The target was the RNA binding protein from Liebevirus.

Target sequence: MTPAEALADAATTGSTATVIWSPDAPFPVAPRTGTIESLPGVPGGYLVRDLTRGTTFAFDAYDIADVIFE

Starting nanobody, numbered sequentially along the chain: QVQLVESGGGLVQPGGSLRLSCAASGFTSSFLVIGWFRQDPGKEREFVAALFLFSTDPAYADSVKGRFTISRDNAKNTLYLQMNNPKPEDTAVYYCARGRFVDLNDLAKYIDYWGQGTQVTVSS

Predicted complex (target, then binder):
């Protein structure tokens, strides 16, 4: 399952997932765990609602190396 | 070479108006946020206004709502900030910003490109 397919699945099912950024991303971003939603009007765009940090983080699937469910 | 170049800064009278421009060049990647930040000496950059690719509504800092308007000309790849009724408190260096990530709780944190800045001085 590609990161893009996993993000789409998580957004559809409402599953909690951990998002891990590609080493090629413009910043070292710490993994984020939370619920995944699609960004309206942005194919391939998602957000993760990280309840532990209390943050919402928007990104493109292109920048994701892995998605870990649970 | 990727660049964000601000222009249009200068001295303005309180109650007047000023329009800042930010020309983008050399970008081959997409973005999720473009916007304006400002900075007083010795302080961190402060959010002013942003456009998000995933929303039709601009975001504004409370201190500028109703006075400043952000807009973009996609054909010219240029971002604007219309500053109406500026106050002395709006005196700052204004930076254009572009990012592929957005932390909705700290819009400056993951900005990956910044302009060099343009000074706006509102006379007192």
């Amino acid at each position: 399952m590609t990161p893009a397919e996993a993000l789409a699945d998580a957004a559809t099912t409402g599953s909690t997932a951990t998002v891990i950024w590609s080493p090629d991303a413009p910043f070292p971003v710490a993994p984020r765990t939370g619920t995944i939603e699609s960004l309206p009007g942005v194919p391939g765009g998602y957000l993760v609602r990280d309840l532990t940090r209390g943050t919402t983080f928007a990104f493109d699937a292109y920048d994701i190396a892995d998605v870990i469910f649970e | 070479q990727v660049q964000l170049v601000e222009s249009g800064g200068g001295l303005v009278q309180p109650g007047g108006s000023l329009r800042l421009s930010c020309a983008a060049s050399g970008f081959t990647s997409s973005f999720l946020v473009i916007g304006w930040f400002r900075q007083d000496p010795g302080k961190e950059r402060e959010f002013v206004a942003a456009l998000f690719l995933f929303s039709t509504d601009p975001a504004y800092a409370d201190s500028v709502k109703g006075r400043f308007t952000i807009s973009r000309d996609n054909a010219k790849n240029t971002l604007y900030l219309q500053m109406n009724n500026p106050k002395p408190e709006d005196t700052a260096v204004y930076y254009c910003a572009r990012g592929r990530f957005v932390d909705l709780n700290d819009l400056a944190k993951y900005i990956d490109y910044w302009g060099q800045g343009t000074q706006v001085t509102v006379s007192s």

All structures and binding effects described here were computational predictions, and none was measured in an experiment.

## Variant 1: Asn105 to Phe

The first swap changed the binder's Asn105 to Phe. This CDR3 asparagine had rested against the target's Thr55 and made a hydrogen bond to the backbone of Thr56. The variant came out level with the starting design in the prediction, so the start remained the working design.

The phenylalanine kept the contact with Thr55 but not the hydrogen bond, and the binder's Phe101 lost touch with the target's Val29. Either these contacts mattered little or the larger ring made up for them.

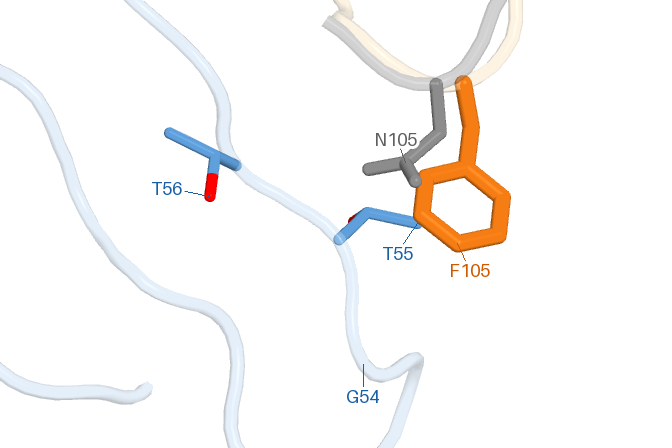
The binder's Asn105 to Phe swap beside target Gly54, Thr55 and Thr56, with the old side chain gray, the new one orange and target residues blue. Each close-up shows one of several predicted models, with close polar atoms joined by dashes; some don't hold up in repeat predictions, and the text doesn't count them.

## Variant 2: Ile111 to Val

The binder's Ile111, a CDR3 residue that only grazed the target's Phe27, was shortened to Val. The prediction showed no real difference, and the isoleucine stayed.

Valine brushed Phe27 just as lightly. Removing one carbon from a side chain so marginal to the interface probably left the target with little to sense.

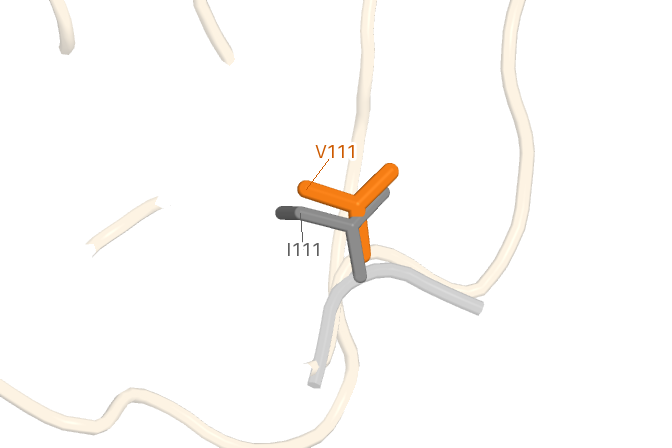
The binder's Ile111 to Val swap, with no target residue near enough to be drawn.

## Variant 3: Tyr110 to Glu

In CDR3, the binder's Tyr110 lay against the target's Phe27, Val29 and Phe57 and formed a hydrogen bond with its Arg32. Changing Tyr110 to Glu put the variant far behind in the prediction, and it was dropped.

No reliable bound arrangement emerged, so there were no new contacts to read. A glutamate might in principle pair with Arg32, but it could not replace an aromatic ring against three nonpolar side chains. Losing that cover, and bringing a charge to a greasy patch, was the likely cost.

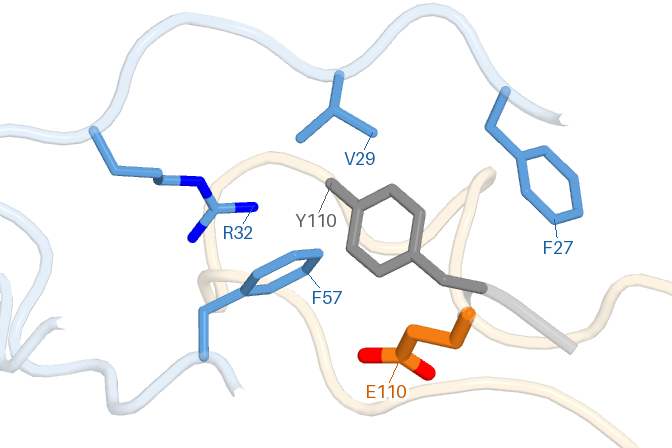
The binder's Tyr110 to Glu swap, overlaid on the earlier design's pose, with target Phe27, Val29, Arg32 and Phe57.

## Variant 4: Ser30 to Arg

Ser30, in the binder's CDR1, had no consistent contact with the target. The swap of Ser30 to Arg was expected to help, and this variant became the working design.

The arginine formed a salt bridge with the target's Asp60 and a hydrogen bond to the backbone of Pro43. A long, positively charged side chain could span a gap that serine could not. The new contacts may have contributed, although this comparison alone did not show that they were needed.

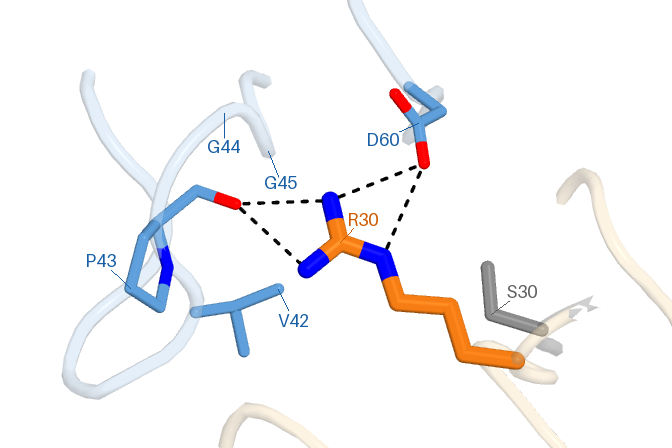
The binder's Ser30 to Arg swap near target Val42, Pro43 and Asp60.

## Variant 5: Phe54 to Glu

This variant changed the binder's Phe54 to Glu, replacing a CDR2 ring that had pressed on the target's Leu39 and Ala58. It was expected to hurt badly and was not kept.

The glutamate only skimmed the target's Gly41 and Pro43, and the binder's neighboring Leu53 came away from Val42. Leucine and alanine side chains offer a carboxylate no polar partner, which probably explained why this part of CDR2 lost its hold.

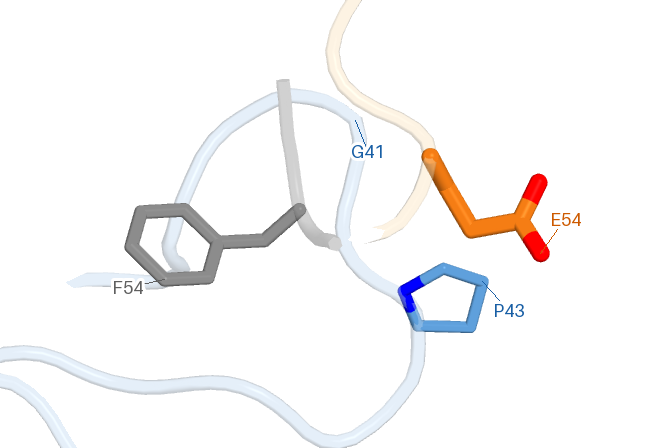
The binder's Phe54 to Glu swap, with the old binder overlaid on the new pose, near target Gly41 and Pro43.

## Variant 6: Phe54 to Trp

The binder's Phe54, still lying on the target's Leu39 and Ala58, was next changed to Trp. The variant came out ahead in the prediction and took over as the working design, now carrying Arg30 and Trp54.

Tryptophan retained both contacts and also reached the target's Pro40. Its double ring presumably covered more of this nonpolar surface, and proline is a common packing partner for aromatic faces.

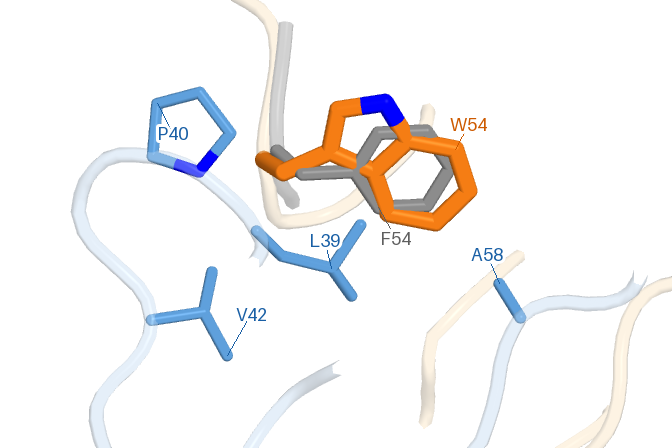
The binder's Phe54 to Trp swap among target Leu39, Pro40, Val42 and Ala58.

## Variant 7: Trp54 to Tyr and Val102 to Ile

Two binder swaps were made together, Trp54 to Tyr and Val102 to Ile. The tryptophan had covered the target's Leu39, Pro40 and Ala58, while the CDR3 valine touched Ala58 and shared a backbone hydrogen bond with it. Together the swaps came out behind in the prediction, and neither was carried forward.

Isoleucine preserved both of the valine's interactions, whereas tyrosine kept only Leu39. The reduced coverage at position 54 was a plausible cause, but the paired swaps could not be judged separately.

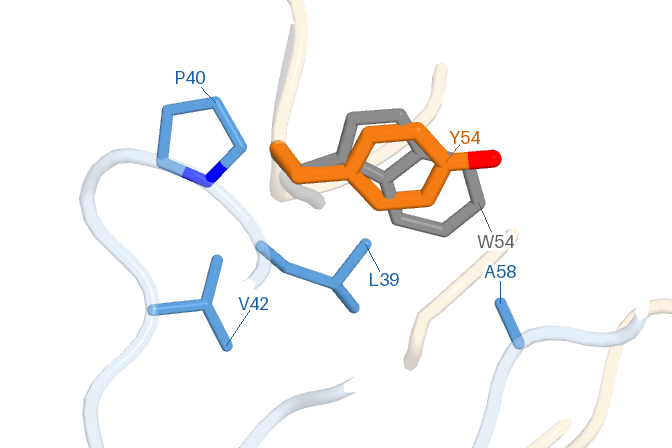
The binder's Trp54 to Tyr swap with target Leu39, Pro40, Val42 and Ala58.

## Variant 8: Val102 to Lys

Here the binder's Val102 alone was changed, to Lys. The valine had sat against the target's Ala58, the two backbones joined by a hydrogen bond. Predicted binding fell far behind that of the working design, which kept its valine.

The variant could not be placed on the target with confidence. Lysine has the same backbone groups as valine, so the trouble presumably lay in the side chain. A long, charged group may have fitted poorly where the two chains ran so close, and valine's branched shape also favors the extended backbone used to pair with a strand.

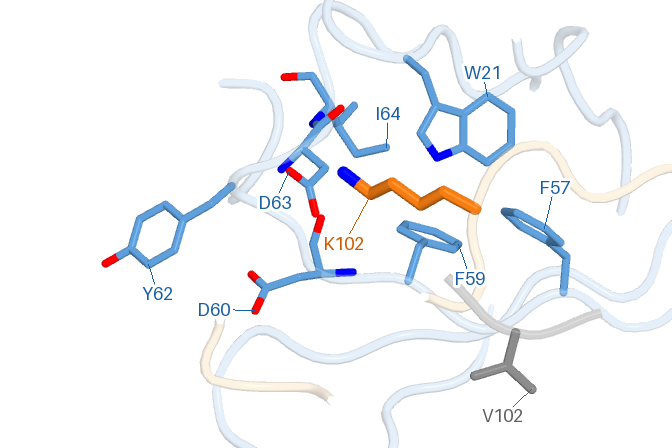
The binder's Val102 to Lys swap, overlaid on the earlier design's pose, near target Trp21, Phe57, Phe59, Asp60 and Asp63.

## Variant 9: Trp54 to Ile

The swap of Trp54 to Ile put a branched aliphatic side chain where the binder's ring had met the target's Leu39, Pro40 and Ala58. The prediction placed this variant far behind, and Trp54 was retained.

No dependable pose was found for it. Hydrophobic character alone was evidently not enough here. Taken together, the variants at this position suggested a need for a broad aromatic face, which tryptophan supplied best.

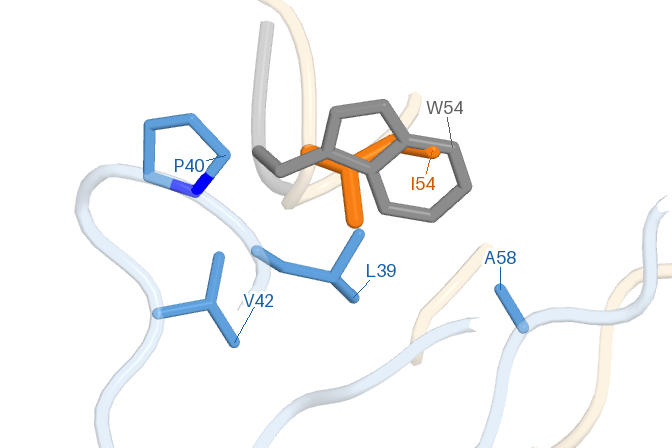
The binder's Trp54 to Ile swap beside target Leu39, Pro40, Val42 and Ala58.

## Variant 10: Leu104 to Met

The binder's Leu104, in CDR3, leaned on the target's Thr56 and made a backbone-to-backbone hydrogen bond with it. Changing Leu104 to Met was expected neither to help nor to hurt, so the working design stood.

Methionine reproduced both interactions. The hydrogen bond did not involve the side chain, and a nonpolar group of similar size apparently served equally well against the threonine.

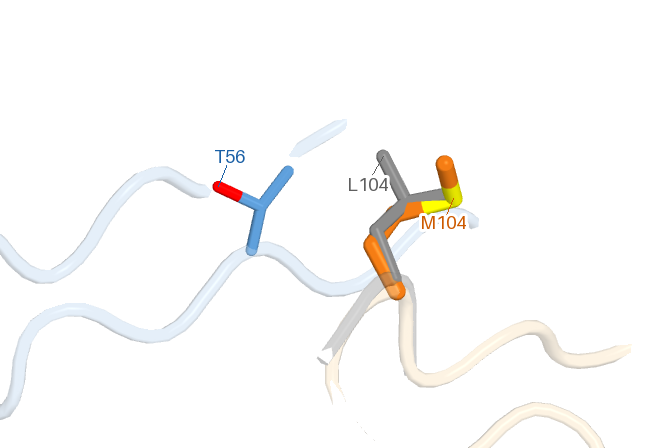
The binder's Leu104 to Met swap next to target Thr56.

## Variant 11: Leu53 to Ala

In CDR2, the binder's Leu53 was trimmed to Ala, removing most of a side chain that had rested on the target's Val42. The two designs were about even in the prediction, and the leucine remained.

Alanine hardly reached Val42. That the contact could fade without a penalty suggested it contributed little, in contrast to the ring next door at position 54.

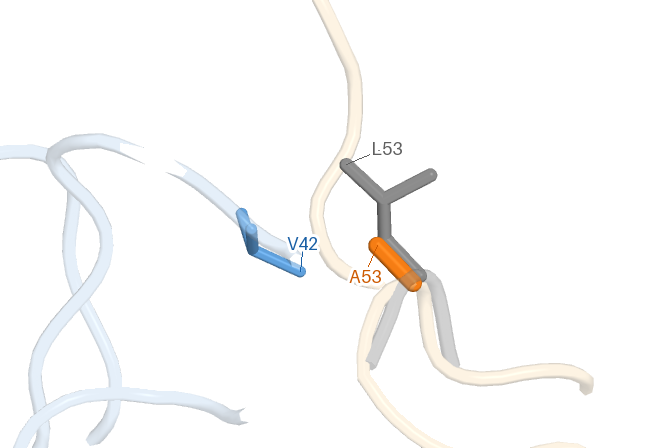
The binder's Leu53 to Ala swap facing target Val42.

## Variant 12: Arg30 to Asn

The binder's Arg30 had a salt bridge to the target's Asp60 and a hydrogen bond to the Pro43 backbone. With Arg30 changed to Asn, predicted binding was essentially unchanged, and the working design kept the arginine.

Asparagine made no lasting contact with the target, much like the original serine, yet it matched the arginine. The contacts did not explain this, and they cast doubt on the salt bridge as the sole source of the earlier gain.

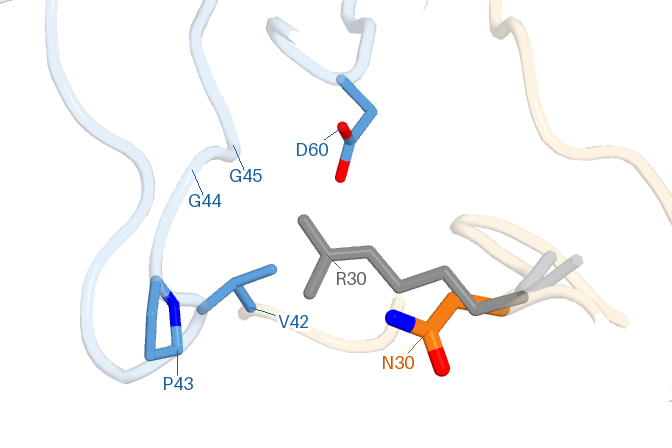
The binder's Arg30 to Asn swap near target Val42, Pro43 and Asp60.

## Variant 13: Phe101 to Val

Phe101, in the binder's CDR3, touched a wide area of the target: Trp21, Ala25, Pro26, Phe57, Phe59 and Asp63. The swap of Phe101 to Val came out about level in the prediction and was not adopted.

Valine touched only Phe57, and the binder's Tyr110 lost its hydrogen bond to the target's Arg32. The contacts gave no account of why so much could be shed so cheaply. Perhaps the ring had been an imperfect fit despite its many neighbors.

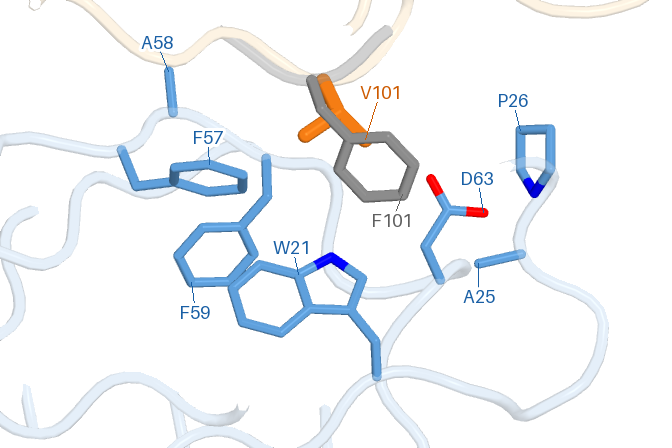
The binder's Phe101 to Val swap among target Trp21, Ala25, Pro26, Phe57, Phe59 and Asp63.

## Variant 14: Arg30 to Leu

This variant changed the binder's Arg30 to Leu, replacing the side chain that bonded to the target's Asp60 and Pro43 backbone. The swap was expected to hurt, and Arg30 stayed.

Leucine made only a glancing contact with Asp60. Since asparagine had given up the same bonds without cost, their loss was an incomplete explanation. More likely, a greasy side chain was poorly suited to a spot beside a charged carboxylate.

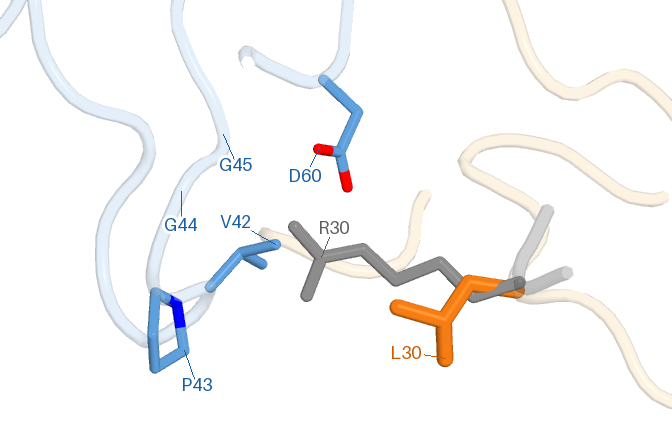
The binder's Arg30 to Leu swap near target Val42, Pro43 and Asp60.

## Variant 15: Phe101 to Met and Asp112 to Glu

Two swaps were combined in the binder's CDR3, Phe101 to Met and Asp112 to Glu. The phenylalanine had contacted the target's Trp21, Ala25, Pro26, Phe57, Phe59 and Asp63, and the aspartate had lain against Pro26 and Phe27. The pair came out ahead in the prediction, and both entered the working design.

Methionine settled against Trp21, Pro26, Phe27, Val29 and Phe57, while glutamate touched only Pro26. The binder's Val102 stopped packing on the target's Ala58, and its Tyr110 lost the hydrogen bond to Arg32. A flexible methionine may have fitted the aromatic cluster better than a rigid ring, but neither swap was tested alone, so the gain belonged to the pair.

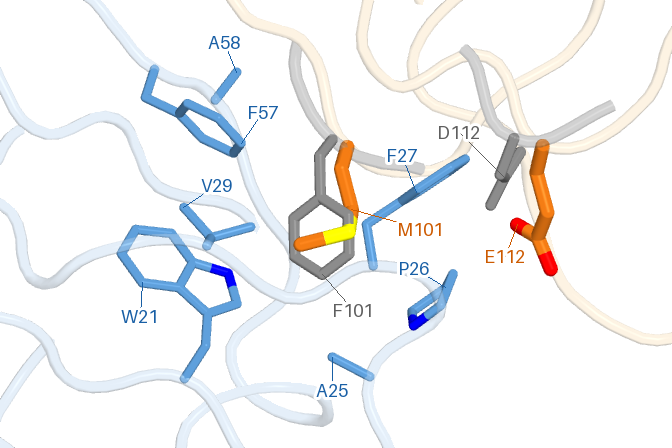
The binder's Phe101 to Met and Asp112 to Glu swaps with target Trp21, Pro26, Phe27, Val29 and Phe57.

## Variant 16: Met101 to Arg

The binder's Met101, nestled among the target's Trp21, Pro26, Phe27, Val29 and Phe57, was changed to Arg. The prediction left this variant far behind, and the methionine was kept.

Arginine made a hydrogen bond to the backbone of Phe27 and lay against Val29, Phe57 and Phe59, and the binder's Tyr110 regained its bond to the target's Arg32. The added bonds probably could not repay the cost of taking a charge out of water and into a nonpolar pocket. Phenylalanine, valine and methionine, all uncharged, had each been accommodated there.

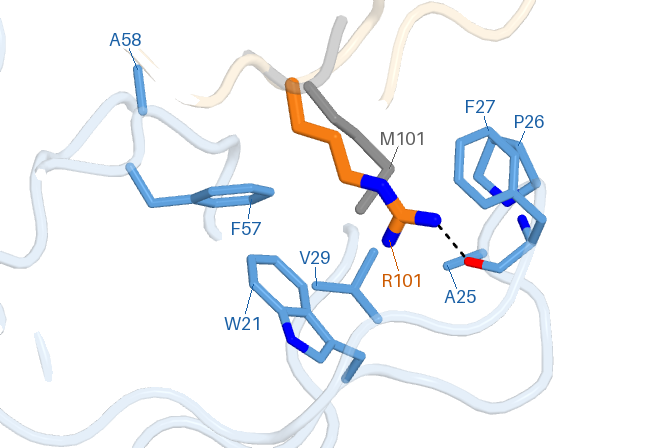
The binder's Met101 to Arg swap with target Trp21, Pro26, Phe27, Val29 and Phe57.

## Variant 17: Arg100 to His

In CDR3, the binder's Arg100 rested on the target's Pro26 and formed a salt bridge with Asp63. Changing Arg100 to His made no appreciable difference to the prediction, so the working design was left alone.

Histidine stayed on Pro26 and met Asp63 with a hydrogen bond instead. Elsewhere, the binder's Leu32 parted from the target's Ala58, and its Met101 from Trp21. A polar partner for Asp63 seemed sufficient, even without a full positive charge.

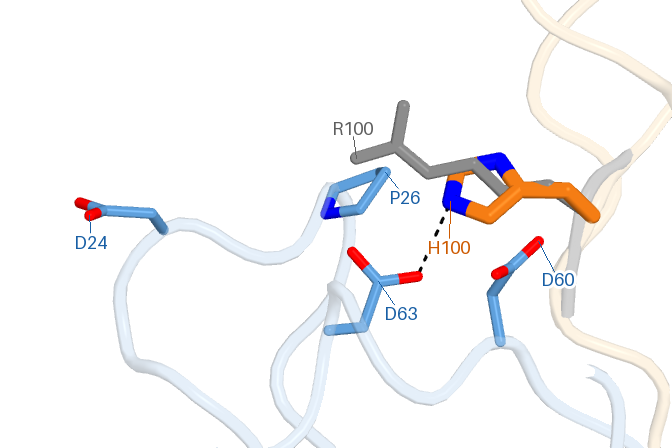
The binder's Arg100 to His swap near target Asp24, Pro26, Asp60 and Asp63.

## Variant 18: Leu53 to Asn

The swap of Leu53 to Asn placed a polar amide where the binder's leucine had touched the target's Val42. The variant tied with the working design in the prediction and was not taken up.

Asparagine still lay against Val42, and the binder's Arg30 now touched that residue too. As with alanine, the result suggested that position 53 was undemanding.

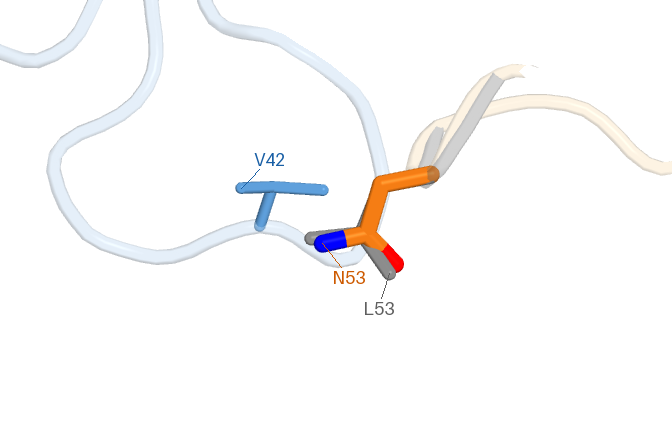
The binder's Leu53 to Asn swap next to target Val42.

## The final design

The best design overall was variant 15, which carried Ser30 to Arg, Phe54 to Trp, Phe101 to Met and Asp112 to Glu. It came out far ahead of the starting nanobody in the prediction, with a confidently modelled interface.

Final sequence: QVQLVESGGGLVQPGGSLRLSCAASGFTSRFLVIGWFRQDPGKEREFVAALFLWSTDPAYADSVKGRFTISRDNAKNTLYLQMNNPKPEDTAVYYCARGRMVDLNDLAKYIEYWGQGTQVTVSS

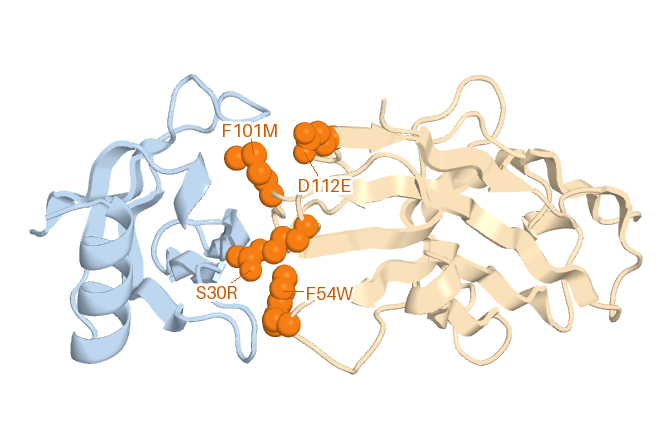
The whole final complex, with the target pale blue, the binder pale orange and the side chains that differ from the start as orange spheres.

## What the target wanted

The predictions favored a binder that paired CDR3 with a target strand and covered the nonpolar patches around it. The binder's Val102 and Leu104 made the backbone bonds, to the target's Ala58 and Thr56. Binder position 54 did best with tryptophan, spread over the target's Leu39, Pro40 and Ala58. Tyr110 covered the target's Phe27, Val29 and Phe57, and its ring seemed more important than its hydrogen bond, which the final design lacked. Binder position 101 suited a nonpolar side chain, with methionine favored in combination with Glu112.

Near the target's Asp60, the predictions favored arginine or asparagine at binder position 30, and near Asp63, arginine or histidine at 100. Binder positions 53, 104, 105 and 111 tolerated the swaps tried. The choices to avoid were leucine at 30, isoleucine at 54 and charge in the nonpolar core of the interface: glutamate at 54 or 110, arginine at 101 and lysine at 102 were each expected to hurt badly.